# Tuning a minibinder against a SpoU-type methyltransferase

The target is a tRNA/rRNA methyltransferase SpoU type domain-containing protein.

Target sequence: MDAYRWWRTEAIIADIDTRRHALHIAIENFENDSNIGTVVRTANAFAVDTVHIVGRKRWNRRGAMVTDRYQHLEHHPDTGSVMAYAAAHDLTVVAVDNTPGSVPLETAELPERCLLLFGQEGPGVTAEAQAGASMTVSIAQFGSTRSINAGVAAGIAMHAWIRQHADLENAW

Starting minibinder: SIPEMIRELEAMLRTAEQYSSEEAALLARIIRAILRKARKAKGTRPEVWTIRKQTRQARKLLIGLVKMENQ

Predicted structure:
């Protein structure tokens, strides 16, 4: 990449950084899962500070539609690493899952400095991650199925945070 | 400190404004956005950290811009 292209990429990231939200997201990646790219794409659209991938380092980047170039990404080998990151950065960890003891996302007050944590389809959020989270929120469901696509769930939860905390004057 | 970073950002803005390129205009816009945040800041630890990081990033971009403009 020539000097002008590299400079422009860094400048675009710096420009986005001036309006990034205090919102972080984490996605568990202990099995192969194609939803991560879609979540990264959505996170970039909402100017999420950082997307944290927990478990395996490799994931399918096709669904990100090149937005992974501009979205800050962090890799964590295990749950302990991402929990330590959250503590070091004053982030309150909120797990998103339909488990006993969860509170409805629709009425929950989300922390402003927040890390939303999502599990994979099938197993959901690991027990270790739920135990480490400050709270678990669930997306209300009224149909015959008890799970929503993980990428869709991430988008819903990110938007719930946007509704409560984002300054819409900074939107484009 | 936030006041020191404001003074540095103001100096960097003056330097970027000496150039008329699209790149210089973009960097000037970035610096102005950081200045707005710094001037509003209450000085919390996350605010200071964020502004320091963004100031450092803008400085790196300015150094690169000046090199490119003087070629």
């Amino acid at each position: 990449m020539d000097a002008y292209r590299w400079w422009r990429t860094e400048a675009i990231i710096a420009d986005i950084d001036t309006r990034r939200h205090a919102l972080h997201i984490a996605i568990e990646n202990f099995e192969n899962d194609s939803n991560i790219g879609t979540v990264v794409r959505t996170a970039n659209a909402f100017a999420v500070d950082t997307v944290h991938i927990v478990g395996r380092k490799r994931w399918n980047r096709r669904g990100a539609m090149v937005t992974d170039r501009y979205q800050h990404l962090e890799h964590h080998p295990d749950t302990g690493s991402v929990m330590a990151y959250a503590a070091a950065h004053d982030l309150t960890v909120v797990a998103v899952d339909n488990t006993p003891g969860s509170v409805p996302l629709e009425t929950a007050e989300l922390p402003e400095r927040c890390l939303l944590l999502f599990g994979q389809e099938g197993p959901g959020v690991t027990a270790e991650a739920q135990a480490g989270a400050s709270m678990t929120v669930s997306i209300a469901q009224f149909g015959s199925t008890r799970s929503i696509n993980a990428g869709v769930a991430a988008g819903i939860a990110m938007h719930a945070w946007i509704r409560q905390h984002a300054d819409l004057e900074n939107a484009w | 400190s936030i006041p020191e970073m404001i003074r540095e950002l103001e100096a960097m803005l003056r330097t970027a404004e000496q150039y008329s390129s699209e790149e210089a205009a973009l960097l000037a816009r970035i610096i102005r956005a950081i200045l707005r945040k710094a001037r509003k800041a209450k000085g919390t630890r996350p605010e200071v950290w964020t502004i320091r990081k963004q100031t450092r990033q803008a400085r790196k971009l300015l150094i690169g811009l000046v090199k490119m403009e003087n070629q």

Every structure and binding outcome here comes from computational prediction, and none has been measured.

Variant 1. The swaps are I30H, L61H and L65F. On binder helix 2, I30 rests against target A11, A14 and D15. On helix 3, L61 covers target W7, E10 and A11, with a backbone hydrogen bond to W7, which binder L65 also touches. The predicted effect on binding is strongly unfavorable, so the starting design remains the current lead. No reliable complex emerges, perhaps because polar histidines suit this largely nonpolar patch poorly.

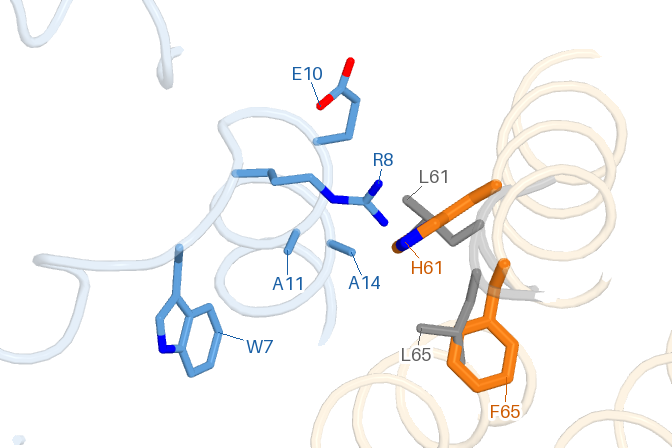
L61H and L65F near target W7, E10 and A11, with old side chains in gray, new ones in orange and target residues in blue. Throughout, dashed lines are the polar contacts of just the one model drawn; the text follows the consensus of the predictions, so the two can differ.

Variant 2. P3R changes a helix 1 residue with no stable target contact, and E23D shortens a helix 2 glutamate that lies against target Y4 and W7 and forms a salt bridge with R8. The pair leaves predicted binding essentially unchanged and is not kept. D23 preserves those contacts and adds a hydrogen bond to Y4, while binder L26 and L27 slip away from target A11 and W7. The gain and losses may cancel.

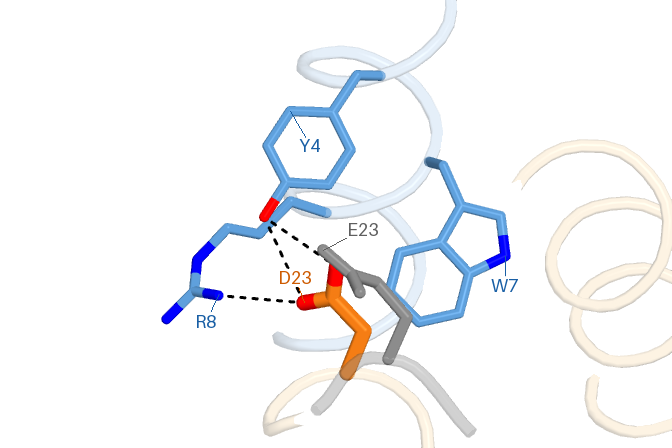
E23D beside target Y4, W7 and R8.

Variant 3. Next come I34T, K37L and Q57Y. On helix 2, I34 grazes target T18 and K37 grazes D17 and T18, while Q57 on helix 3 sits against target A14. With these swaps in place, predicted binding is far weaker than for the current lead. The binder has no convincing placement, so the cause is unclear, though a bulky tyrosine might crowd the surface around A14.

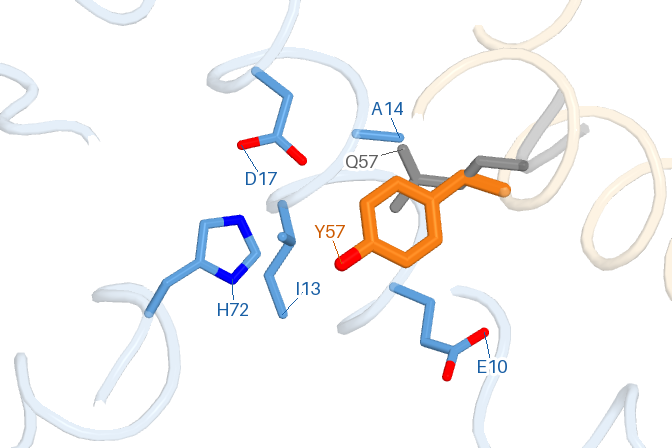
Q57Y among target E10, I13, A14 and D17.

Variant 4. This one combines L27N, P46N and Q54D. L27 touches target W7, while on helix 3, P46 leans on target R113 and Q54 hydrogen-bonds to the backbone of target D17. The computed effect on binding is very unfavorable, with no dependable bound structure. One plausible contributor is that aspartate cannot donate glutamine's hydrogen bond and brings a negative charge toward D17.

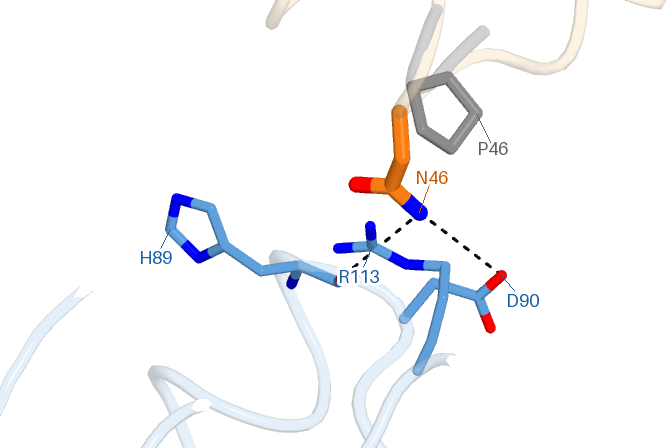
P46N near target H89, D90 and R113.

Variant 5. L26S, I30Y and Q54A alter a leucine touching target A11, the isoleucine over A11, A14 and D15, and the glutamine bonded to D17. Together they are predicted to weaken binding sharply. The complex is too uncertain to read, but two shortened side chains may give up useful contacts, and tyrosine may be too large for its site.

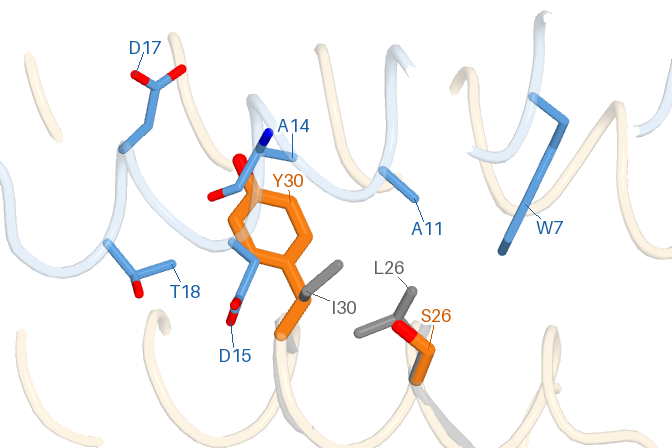
I30Y and L26S, overlaid on the lead's pose, near target A11, A14 and D15.

Variant 6. K53R and Q54L change neighbors on helix 3. K53 has no lasting target contact, and Q54 bonds to the backbone of target D17. With both in place, predicted binding is stronger, and this variant becomes the current lead. R53 forms a salt bridge with target D49, and L54 settles against target D17 and T18. Elsewhere, binder K37 meets target T18, binder W49 meets target H89, and binder Q57 hydrogen-bonds to D17, although binder R29 loses its salt bridge to target D15. Arginine's reach and leucine's packing may both help seat this end of the helix.

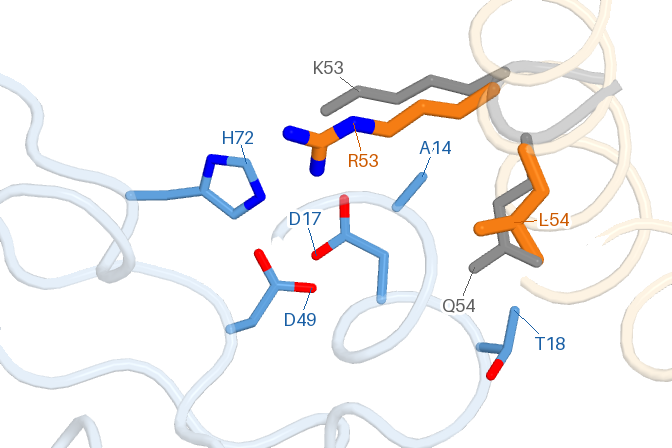
Q54L and K53R with target D17, T18 and D49.

Variant 7. Q57W and G64A enlarge two helix 3 residues. Q57 touches target A14 and bonds to D17, while G64 only brushes target W7. The predicted effect on binding is unfavorable. W57 spreads across target E10, I13, A14 and D17 and hydrogen-bonds to E10, while A64 just skims W6 and W7. However, binder R53 trades target D49 for D17, and L54 loses target T18, suggesting that the added bulk disturbs nearby contacts.

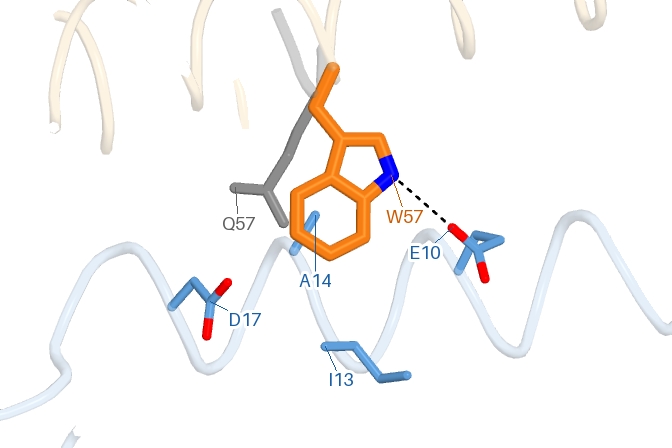
Q57W with target E10, I13, A14 and D17.

Variant 8. W49Y, L61H and M68L span helix 3. W49 touches target H89, L61 covers target W7, E10 and A11, and M68 lies against target Y4 and W7. The swaps greatly weaken predicted binding, leaving no trustworthy pose. L61H also appears in variant 1, which makes it a suspect, though neither variant tests it alone.

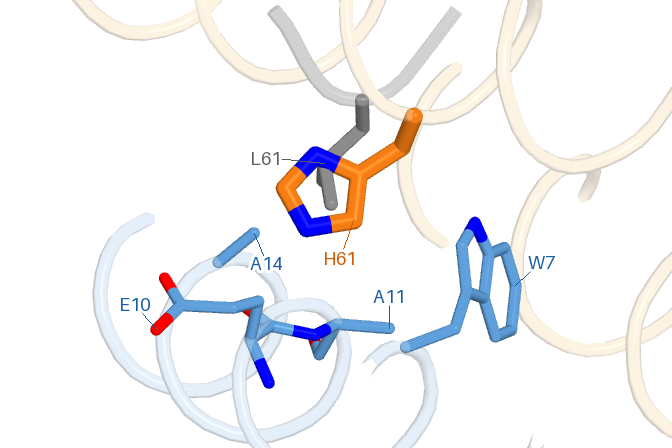
L61H facing target W7, E10, A11 and A14.

Variant 9. P46I, L61Q and M68F replace the proline beside target R113 and two of the side chains around target W7. With these in place, modelled binding is much weaker than for the current lead. No clear interface is predicted. Glutamine may be too polar to replace the leucine, although either accompanying swap could share the blame.

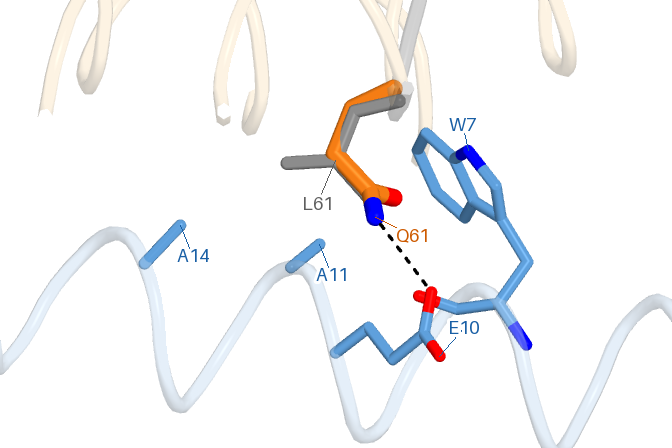
L61Q near target W7, E10, A11 and A14.

Variant 10. P46R, Q57E and L61E each introduce a charge. P46 touches target R113, Q57 meets target A14 and D17, and L61 covers target W7, E10 and A11. The expected effect on binding is strongly unfavorable, and the binder finds no reliable position. Repulsion is a reasonable guess, since the glutamates would face the target's acidic D17 and E10, and the arginine would face R113.

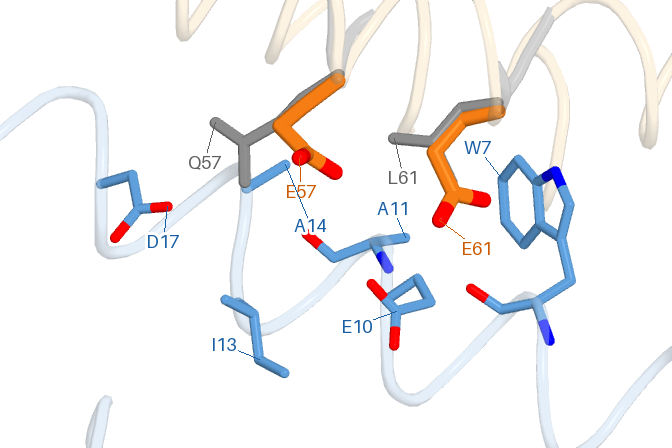
L61E and Q57E, overlaid on the lead's pose, with target W7, E10, A14 and D17.

Variant 11. E23D returns alongside I34A and W49R. In the current lead, E23 rests on target Y4 and W7, I34 grazes target T18, and W49 touches target H89. The trio strengthens predicted binding, and all three carry into the new lead. D23 adds a hydrogen bond to target Y4 and a salt bridge to R8, while A34 makes no stable contact. R49 keeps H89, bonds to the backbone of target A88 and pairs with D90, despite the nearby positive charge of target R113. Binder R53 also gains packing and a salt bridge with target D17. The richer polar network probably helps, but no single swap can claim the credit.

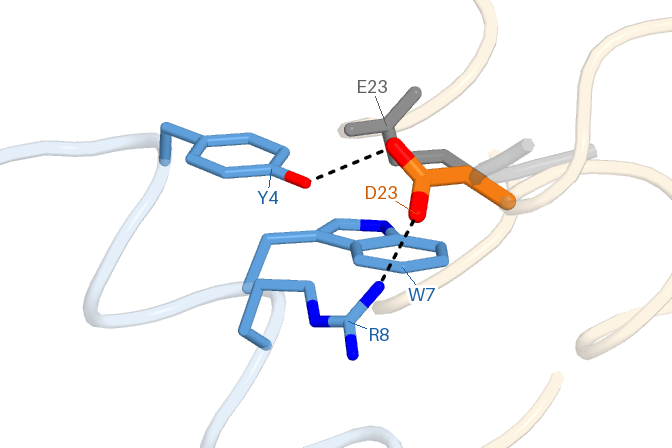
E23D with target Y4, W7 and R8.

Variant 12. The swaps are P46I, G64W and L65Q. P46 leans on target R113, while G64 brushes target W7 and L65 presses against it. With these in place, predicted binding is weaker than for the current lead. I46 and Q65 keep the same partners, and W64 reaches target A3, W6 and W7. Yet binder R49 loses its bonds to target A88 and D90, and R53 stops packing against target D17. Extra bulk at one end of the helix may shift the other.

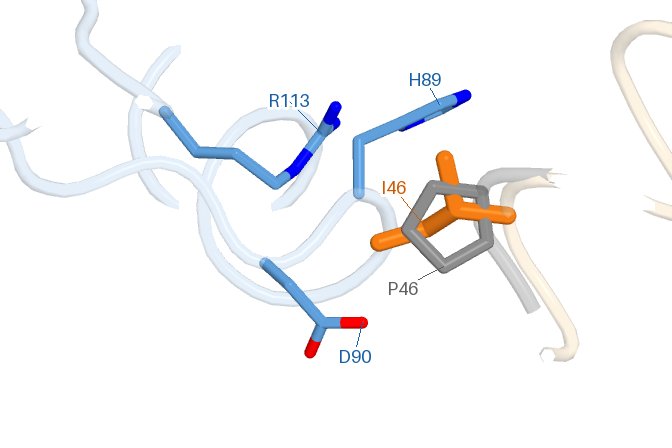
P46I beside target H89, D90 and R113.

Variant 13. L26F enlarges a leucine that now touches target D15, and R49M replaces the arginine engaging target A88, H89 and D90. The predicted effect on binding is roughly neutral, so the lead stands. F26 covers target A11, I12 and D15, while M49 keeps only H89. Broader packing and relief from repulsion by target R113 may offset the lost polar bonds.

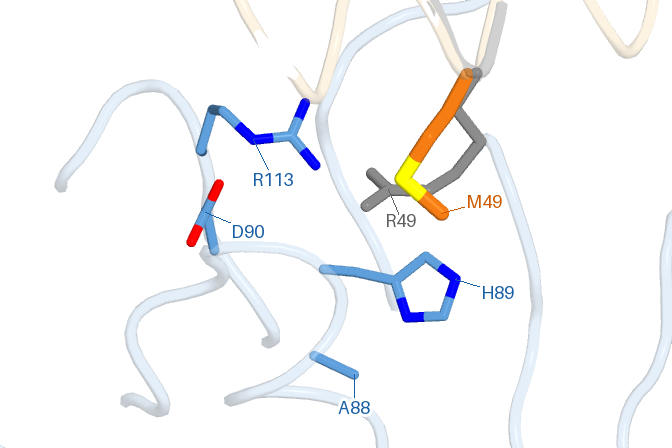
R49M among target A88, H89, D90 and R113.

Variant 14. K37E and L54Y both sit by target T18. K37 lies against it and bonds to its backbone, and L54 touches both it and target D17. The pair weakens computed binding by a wide margin. E37 loses steady contact, whereas Y54 keeps its partners and adds a hydrogen bond to the D17 backbone. Binder R53 lets go of D17, and binder R29 regains target D15 but comes close to the positive target R19. The charge reversal and the disturbance of R53 are both plausible causes.

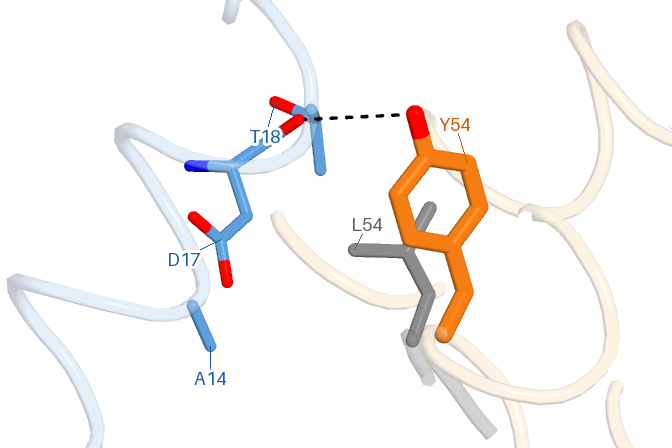
L54Y near target A14, D17 and T18.

Variant 15. D23E, L27S and L61I all border target W7. D23 also bonds to target Y4 and R8, L27 now only skims W7, and L61 covers it along with target E10 and A11. With these swaps, predicted binding is far weaker than for the current lead, and no credible complex forms. Isoleucine branches closer to the backbone than leucine, so shape may matter at position 61, though serine at 27 could also destabilize the binder's fold.

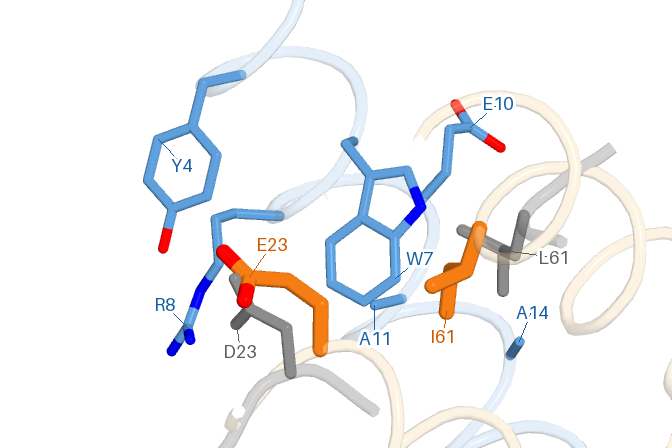
L61I and D23E, overlaid on the lead's pose, near target Y4, W7, R8 and A11.

Variant 16. L26F is now paired with R53K. L26 touches target D15, and R53 forms salt bridges with target D17 and D49. The predicted effect on binding is close to nil, and neither swap is kept. F26 reaches target R8, A11, I12 and D15. K53 retains the D17 bridge, loses D49 and hydrogen-bonds to target H72, so the new contacts may simply balance the old.

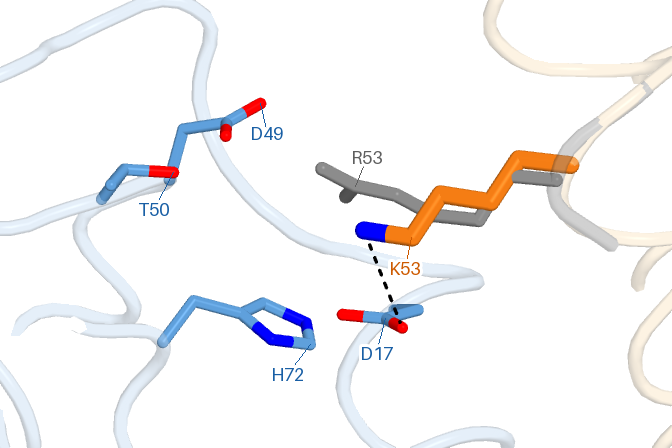
R53K with target D17, D49, T50 and H72.

The best design overall is variant 11, which carries E23D, I34A, W49R, K53R and Q54L. Its interface is confidently modelled, and its predicted binding is far better than that of the starting design.

Final sequence: SIPEMIRELEAMLRTAEQYSSEDAALLARIIRAALRKARKAKGTRPEVRTIRRLTRQARKLLIGLVKMENQ

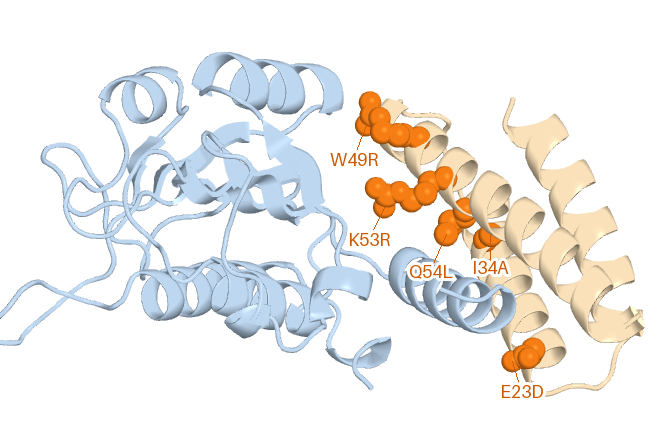
The final complex, with the target in pale blue, the binder in pale orange and side chains that differ from the start as orange spheres.

The predictions favor a nonpolar stripe along the target's helix: binder L61, L65 and M68 around target W7, I30 over target A11 and A14, and L54 against target D17 and T18. Leucine at 61 looks especially worth keeping, since every variant replacing it fares far worse, though always alongside other swaps.

Around that stripe, they favor complementary polar groups. Binder D23 meets target Y4 and R8, K37 bonds to target T18, and Q57 to target D17. A positive side chain at binder position 53 suits the region around target D17 and D49, and binder R45 and R49 pair with target D90. There is some latitude, as methionine at 49 or lysine at 53 is tolerated alongside L26F.

The predictions disfavor combinations that put polar residues in the stripe, aim acids at the target's acidic surface, or add large aromatic rings at binder positions 30, 54, 57 or 64. A bigger side chain can gain contacts locally while the design loses others elsewhere.